# Side-chain substitutions in a minibinder against uracil-DNA glycosylase

The target is a uracil-DNA glycosylase from Chloroflexota, or possibly one domain of it. Enzymes of this family remove uracil from DNA to begin its repair.

Target sequence: MSIETFLTNLAKTKTPPHVFNPYDHENTENNMRRTNLTYYLQTLRTKQPSTLLVGEAPGYRGCRLTGIPFTSPNLLQSDMASQQLFGENQGYLTPNEWPHIQREASATIVWQLLNTLPNLPLLWNAFPFHPHKPGNRQSNRPPKRSELALGRPFLTQLLHLFPITDIIAVGNKADTALTMWQIPHEKVRHPSHGGKQQFVNGIIQLLK

Starting binder, 72 residues: MLSRAERRVRRRYLRQAREILRSAEETVREMVSSSDGSEERLEEYIDRLLLTAKLMVFANRLFARRMRRARR

The predicted pose of the binder on its target:
């Protein structure tokens, strides 16, 4: 299996009502998101990550726009985000479909930590599509259990594509998904809602 | 003798490993019962067994880490 095939599988997935697929060909603005995810995965493959960090689902200020888990648009061109990935000449495309460049607090916290690590983990979400409230694309909701099942094949495809030996669930919802799928993992506190220090300490403790 | 904490880590690992290995056995049984020899079926079987091996790596690394912590 190739990264191109993985992207094709994401793009072809039909999602339930009130779930946005940020990778399908139905929306031309998804072209940027597919480009970003393709380049991210190709770059990470050259780095041979051994750790996979798994979130719950794309947020409307972050991965829903960039196509990259835990990553908001403001990080793609910023040298602060990563000397190893992001920056003006690194090939990432900034989504411009909303009036202002979006920032996601959890994405900022995650990348502040990741930029300090000698080896970058691979980032993913248990559910790779954006679940939103009816009539409001600028909202998040947890994916239903029936929706979550759509995510399992994509996680297993990444496990074939990358030399992962450790999985860390970021937050309770990701932990629940991986447990339901019987995938052995550790868990850390999600950085949102005052969880920054617990998230940072948890990752450092597991990676030392 | 193992402490209470060490016994808990051991039981959790054995439960996880048993579930993973049961899934591998199911793959083998499915291959035997539906052996049509197609290349697509063979690739699917290989992918499922490779996944089983990866899951065992995850389980073993968790066990080792958690046992070290339980011994402190």
């Amino acid at each position: 299996m190739s990264i191109e095939t993985f992207l094709t599988n994401l793009a072809k997935t039909k999602t339930p009502p009130h779930v946005f697929n940020p990778y399908d060909h139905e929306n031309t603005e998804n072209n940027m998101r597919r480009t970003n995810l393709t380049y991210y995965l190709q770059t990470l493959r050259t780095k041979q990550p051994s750790t996979l960090l798994v979130g719950e689902a794309p947020g409307y200020r972050g991965c829903r726009l960039t196509g990259i888990p835990f990553t908001s648009p403001n990080l793609l061109q910023s040298d602060m985000a990563s000397q190893q990935l992001f920056g003006e000449n690194q090939g990432y495309l900034t989504p411009n479909e909303w009036p202002h460049i979006q920032r996601e607090a959890s994405a900022t916290i995650v990348w502040q930590l990741l930029n300090t690590l000698p080896n970058l983990p691979l980032l993913w979400n248990a559910f790779p599509f954006h679940p939103h409230k009816p009539g409001n694309r600028q909202s998040n909701r947890p994916p239903k259990r029936s929706e979550l099942a759509l995510g399992r094949p994509f996680l297993t495809q990444l496990l074939h594509l990358f030399p992962i030996t450790d999985i860390i669930a970021v937050g309770n919802k990701a932990d629940t998904a991986l447990t339901m799928w019987q995938i052995p993992h550790e868990k850390v506190r999600h950085p949102s809602h005052g969880g920054k220090q617990q998230f940072v300490n948890g990752i450092i403790q597991l990676l030392k | 003798m193992l402490s209470r904490a060490e016994r808990r880590v051991r039981r959790r690992y054995l439960r996880q490993a048993r579930e993973i290995l049961r899934s591998a056995e199911e793959t083998v049984r499915e291959m035997v019962s539906s052996s049509d020899g197609s290349e697509e079926r063979l690739e699917e079987y290989i992918d499922r067994l490779l996944l089983t091996a990866k899951l065992m790596v995850f389980a073993n690394r968790l066990f080792a880490r958690r046992m070290r912590r339980a011994r402190r």

The site on the target spans helical Thr156 and Leu159, the loop from Phe162 to Thr165, strand residues Asp166 and Ile167, and the neighboring stretch from Gln182 to Glu186. The binder lays its second helix across this surface, while its first helix reaches the target's Pro184. All structures and outcomes here are a model's predictions, with nothing measured in the laboratory.

## Round 1: Glu19Leu

Glu19Leu leaves predicted binding about the same. Glutamate and leucine alike only graze the target's Gln182 from the first helix, so the charge here seems to matter little.

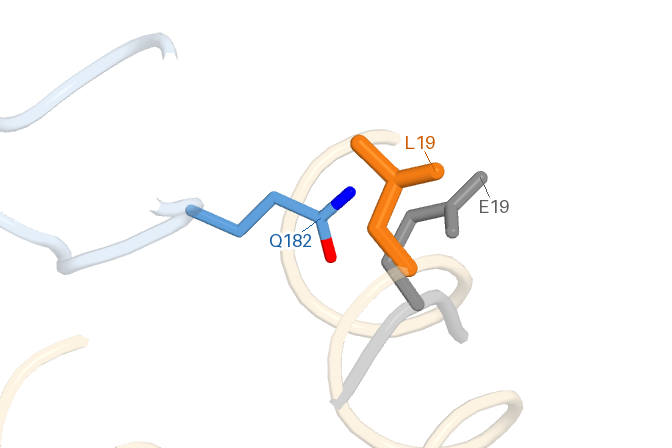
Glu19Leu near Gln182, with the old side chain gray, the new one orange and target residues blue. Only one of the repeated predictions is pictured each time, with dashes for its possible hydrogen bonds; the text goes by what most predictions agree on, which may be fewer bonds.

## Round 2: Arg66Glu

Arg66Glu is computed to be neutral. The arginine forms a salt bridge with the target's Glu186 and a hydrogen bond to the His185 backbone, whereas glutamate finds no lasting partner. These bonds appear dispensable, perhaps because they are exposed to water.

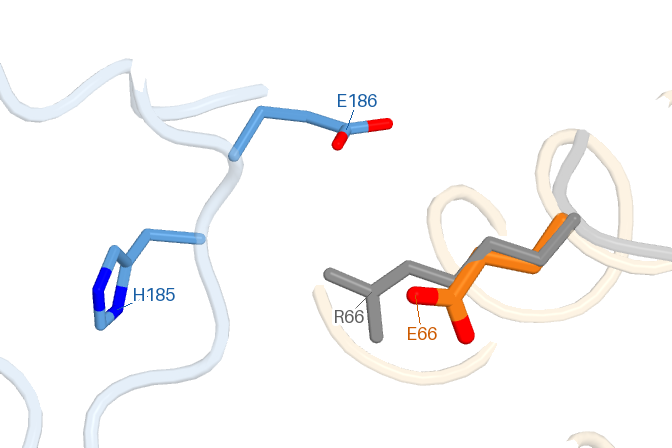
Arg66Glu with target His185 and Glu186.

## Round 3: Glu19Arg and Phe58Tyr

With Glu19Arg and Phe58Tyr, the design is about as likely to bind, by the model. Arg19 still only brushes the target's Gln182. Phe58 lies against target Leu159, Ile164, Thr165, Ile167, Ile183 and Pro184; tyrosine keeps much of this packing and hydrogen-bonds to the Ile164 backbone. The binder's Arg61 gains a bond to the target's Thr165 backbone, while its Lys54 loses those to Phe162 and Ile164.

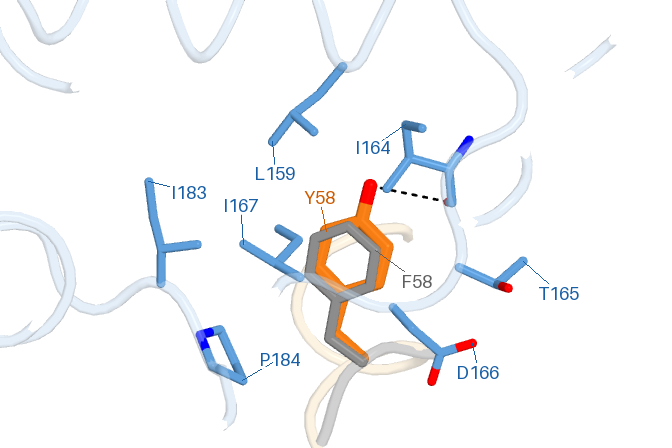
Phe58Tyr among target Leu159, Ile164, Thr165, Ile167 and Pro184.

## Round 4: Phe58Tyr

Phe58Tyr alone makes no appreciable difference to predicted binding. The same exchange of backbone bonds recurs, with the binder's Tyr58 and Arg61 gaining and Lys54 losing. The hydroxyl may simply trade one polar arrangement for an equivalent one.

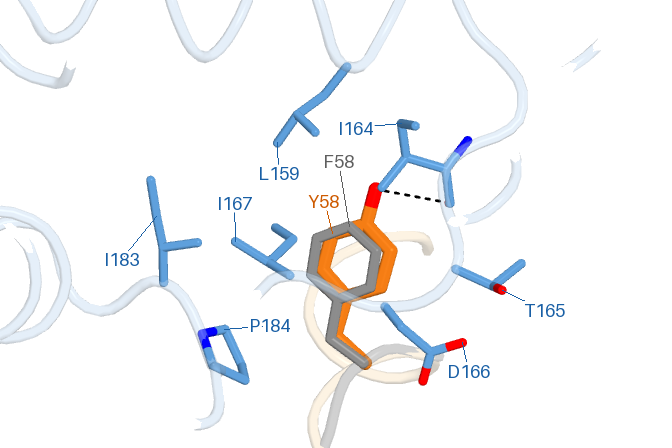
Phe58Tyr with target residues including Leu159, Ile164 and Ile167.

## Round 5: Lys54Val

The Lys54Val variant is predicted to bind far worse. Lysine lies along the target's Leu159 and hydrogen-bonds to the backbone of Phe162 and Ile164. Valine hardly reaches Leu159, and the binder shifts position. Since Phe58Tyr loses those bonds harmlessly, lysine's length or charge probably matters too.

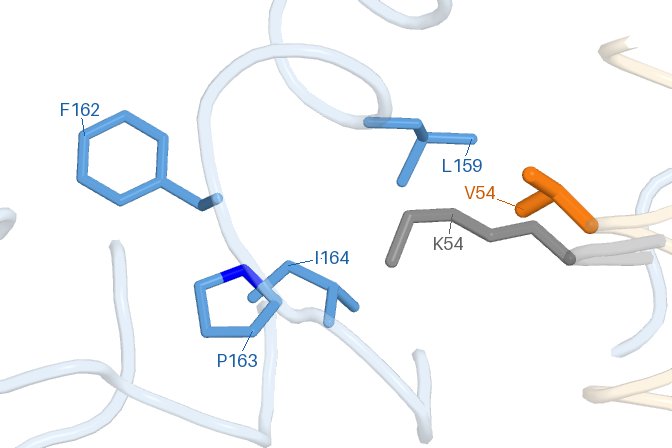
Lys54Val with target Leu159, Phe162, Pro163 and Ile164.

## Round 6: Phe58Tyr and Leu62Arg

Pairing Phe58Tyr with Leu62Arg is computed to be neither favorable nor unfavorable. Tyr58 retains most of the ring's packing, and the binder's Lys54 again loses its backbone bonds. Leu62 rests on the target's Pro184, His185 and Glu186, whereas arginine hydrogen-bonds to the His185 backbone, which may offset the lost packing.

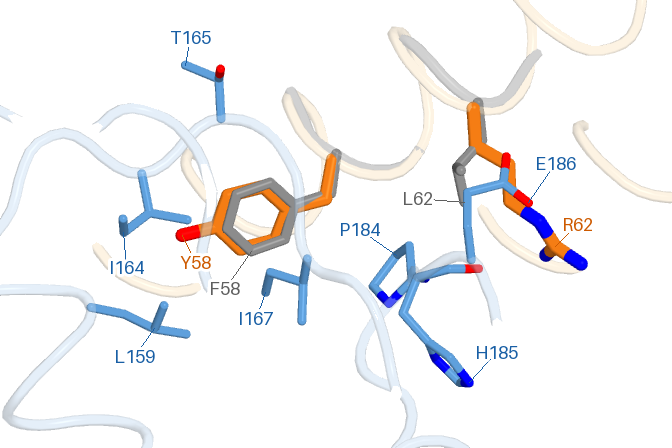
Phe58Tyr and Leu62Arg with target Ile164, Ile167, Pro184, His185 and Glu186.

## Round 7: Arg61His

Predicted binding holds steady with Arg61His. Histidine keeps the contact with the target's Thr165 but gives up arginine's packing and salt bridge with Asp166, suggesting that this charge pair contributes little.

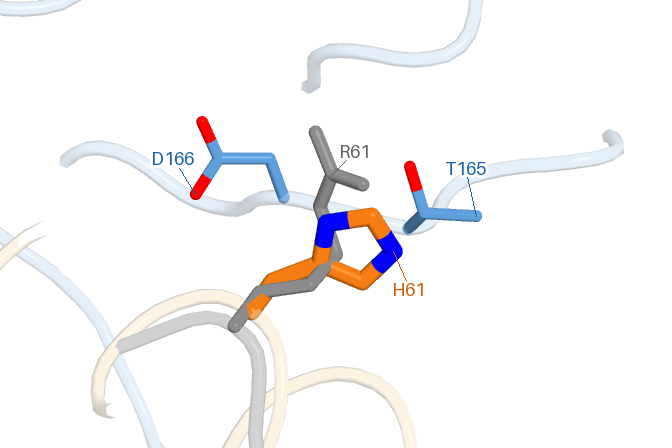
Arg61His beside target Thr165 and Asp166.

## Round 8: Asp47Asn and Phe58Tyr

The design carrying Asp47Asn and Phe58Tyr is predicted to bind about as well as before. Asparagine, like aspartate, only skims the target's His160, and Tyr58 repeats the exchange of backbone bonds from round 4.

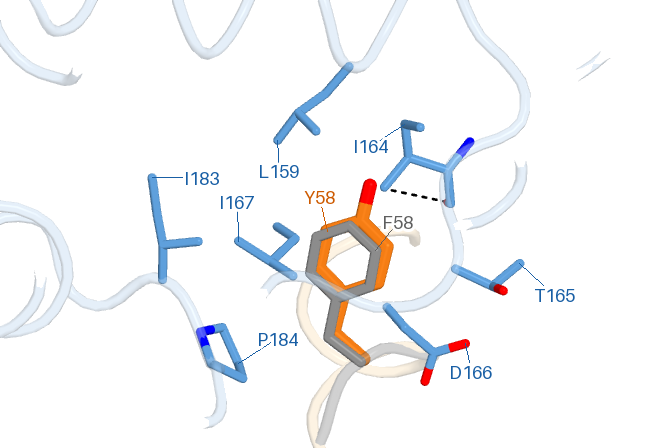
Phe58Tyr against target Leu159, Ile164, Thr165 and Ile167.

## Round 9: Lys54Glu and Leu55Val

Lys54Glu with Leu55Val is computed to be strongly unfavorable. The model cannot place this variant reliably, so its contacts are unknown. Glutamate cannot donate lysine's hydrogen bonds, and valine is shorter than the leucine that packs against the target's Ile183 and Pro184. Either could contribute, although round 5 shows that replacing the lysine alone can be very costly.

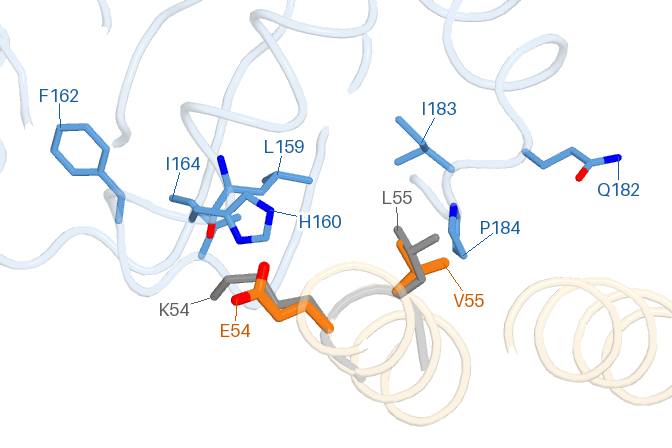
Lys54Glu and Leu55Val, laid onto the earlier design's pose, near target Leu159, Phe162, Ile164, Ile183 and Pro184.

## Round 10: Glu19Asn and Ala59Ser

Glu19Asn and Ala59Ser make the design less likely to bind, by the model. Asn19 sits more closely against the target's Gln182, serine keeps alanine's contact with Pro184, and the binder's Lys54 loses its bond to target Ile164. The contacts offer no clear cause, though both new residues favor helices less than those they replace.

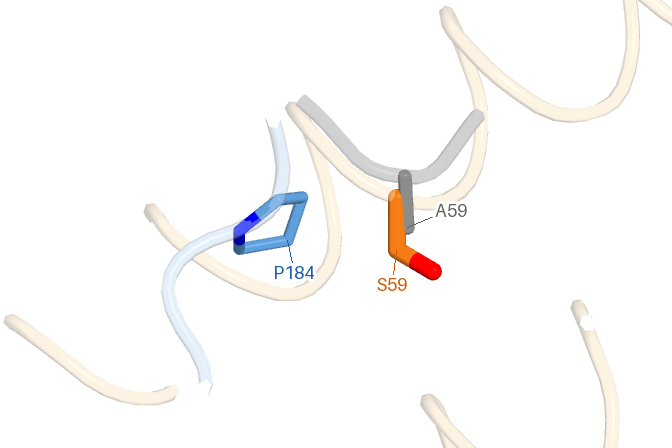
Ala59Ser beside target Pro184.

## Round 11: Phe58Ile and Ala59Thr

Together, Phe58Ile and Ala59Thr are computed to be neutral. Isoleucine keeps the target's Thr165, Ile167 and Pro184 but no longer reaches Leu159, Ile164 or Ile183. Threonine, like alanine, touches Pro184. An aromatic ring at position 58 therefore seems unnecessary.

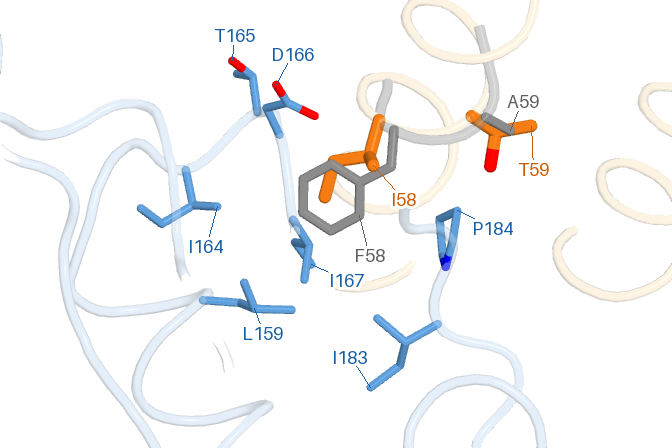
Phe58Ile and Ala59Thr with target residues including Thr165, Ile167 and Pro184.

## Round 12: Lys54Ile

Lys54Ile leaves the design far less likely to bind, by the model, and yields no dependable binding pose. Isoleucine offers a nonpolar surface that might suit the target's Leu159, but lacks lysine's reach and charged amine. As with valine, hydrophobicity apparently cannot replace these.

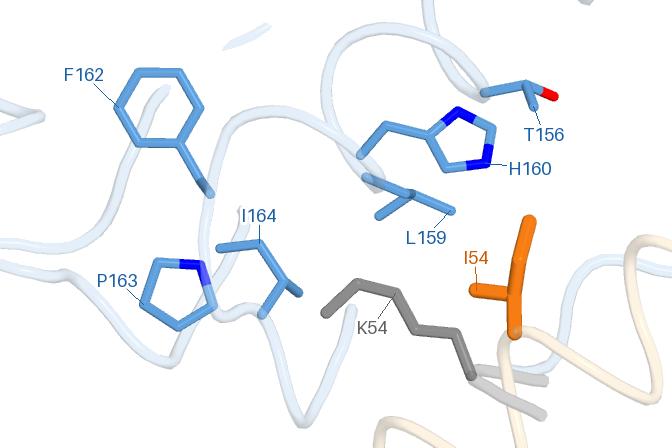
Lys54Ile near target Leu159, His160, Phe162 and Ile164.

## Round 13: Gln16Pro and Ile20Arg

With Gln16Pro and Ile20Arg, the design is predicted to bind worse. Both original residues rest on the target's Pro184. Pro16 merely grazes target Gln182, while Arg20 hydrogen-bonds to it but approaches the like-charged Arg152. The binder's Arg12 and Tyr13 gain contacts, and its Lys54 loses target Leu159 and Ile164. Charge repulsion and helix distortion by proline are both plausible causes, and this round cannot separate them.

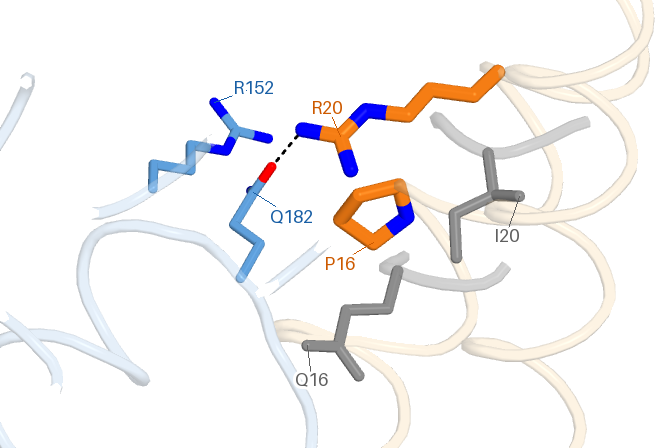
Gln16Pro and Ile20Arg near target Arg152 and Gln182, with the old binder laid onto the new pose.

## Round 14: Asp47Ser

Asp47Ser has no evident effect on predicted binding. Serine turns aspartate's glancing contact with the target's His160 into a hydrogen bond, apparently of little value at this edge. The starting binder remains the best design so far.

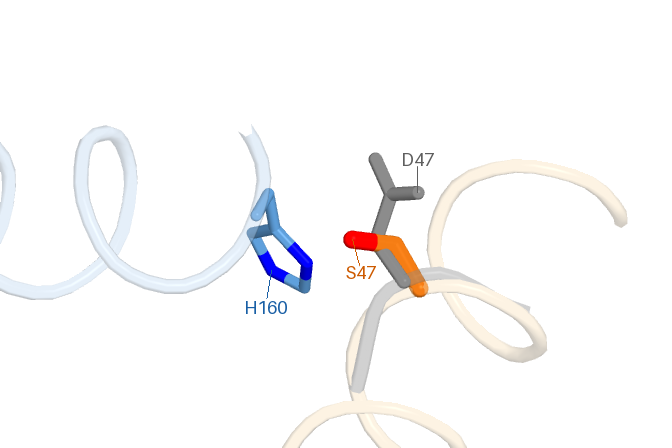
Asp47Ser beside target His160.

## Round 15: Leu50Glu

Leu50Glu is computed to be favorable and is carried forward. Leucine has no persistent target contact, glutamate only brushes His160, and the binder's Lys54 loses its bonds to the target's Phe162 and Ile164. These contacts do not explain the gain. Glutamate might suit an exposed position better, or pair with Lys54 one helical turn away.

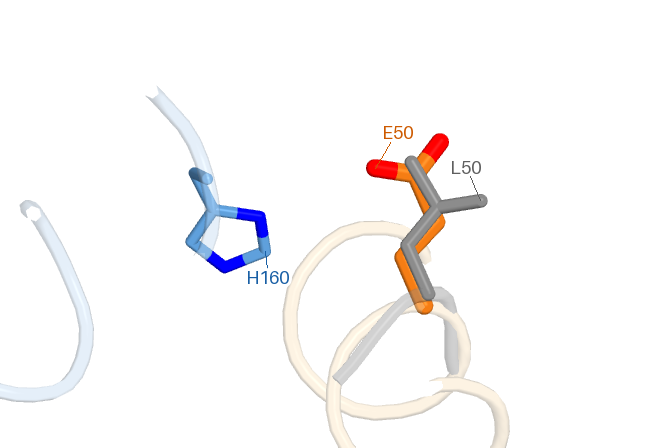
Leu50Glu near target His160.

## Round 16: Phe58Ile and Leu62Ile

Adding Phe58Ile and Leu62Ile gives a design predicted to bind better than the Leu50Glu binder, and both are kept. Ile58 again concentrates on the target's Thr165, Ile167 and Pro184. Ile62 reaches Pro184 as well as His185 and Glu186, which are all that leucine touches in the preceding design. The binder's Leu51 also gains target Leu159, although Leu55 and Arg61 shed some contacts. The isoleucines may fit more snugly around Pro184, but neither is tested alone.

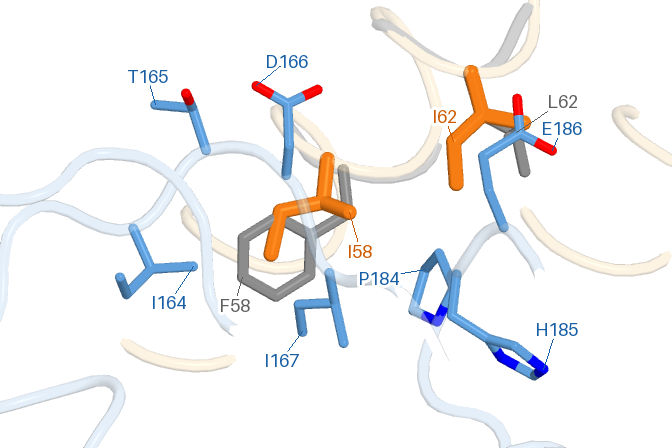
Phe58Ile and Leu62Ile with target Thr165, Ile167, Pro184, His185 and Glu186.

## Round 17: Glu19Tyr and Leu51Phe

Against the best design so far, Glu19Tyr with Leu51Phe is computed to be unfavorable, and both are dropped. Tyrosine keeps glutamate's contact with the target's Gln182. Phenylalanine retains leucine's contacts with Thr156 and Leu159 and adds His160. The added bulk may fit poorly, but the contacts do not identify a cause.

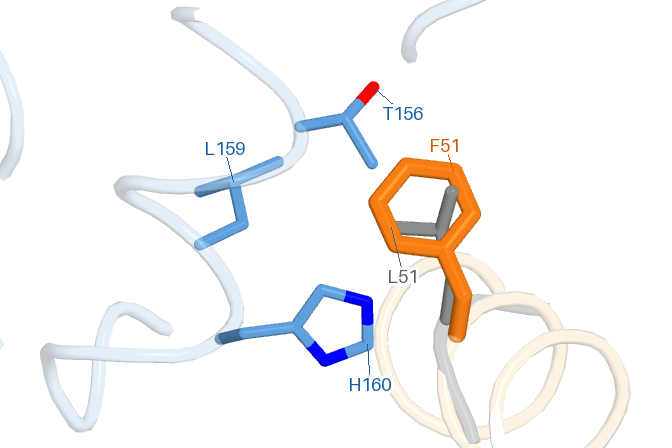
Leu51Phe against target Thr156, Leu159 and His160.

## The final design and what the target asks of a binder

The best design overall carries Leu50Glu, Phe58Ile and Leu62Ile. It is predicted to bind far better than the starting binder, with a confidently modelled interface in which Lys54 hydrogen-bonds to the target backbone at Leu159 and Phe162.

Final sequence: MLSRAERRVRRRYLRQAREILRSAEETVREMVSSSDGSEERLEEYIDRLELTAKLMVIANRIFARRMRRARR

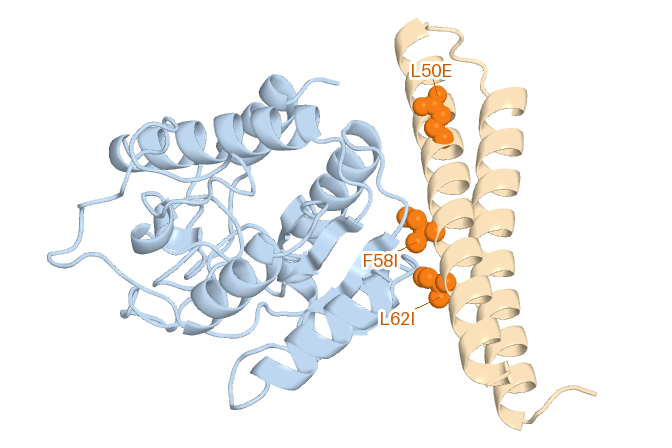
The final complex, with the target pale blue, the binder pale orange and side chains that differ from the start as orange spheres.

The predictions most clearly favor lysine at binder position 54, lying along the target's Leu159 with its amine toward the adjoining backbone. Its individual hydrogen bonds vary, but every variant that replaces it fares far worse.

They also favor compact nonpolar packing, with the binder's Leu51 on target Thr156 and Leu159, Ile58 on Thr165 and Ile167, and Leu55, Ile58, Ala59 and Ile62 around Pro184. Glutamate is preferred to leucine at position 50. Polar contacts from binder positions 47, 61 and 66 appear individually to matter little, and the salt bridges of Arg65 remain untested.

By the model, the main thing to avoid is a branched nonpolar residue at position 54. The pairs Lys54Glu with Leu55Val, Gln16Pro with Ile20Arg, Glu19Asn with Ala59Ser, and Glu19Tyr with Leu51Phe are also disfavored, though the blame within each pair is unresolved.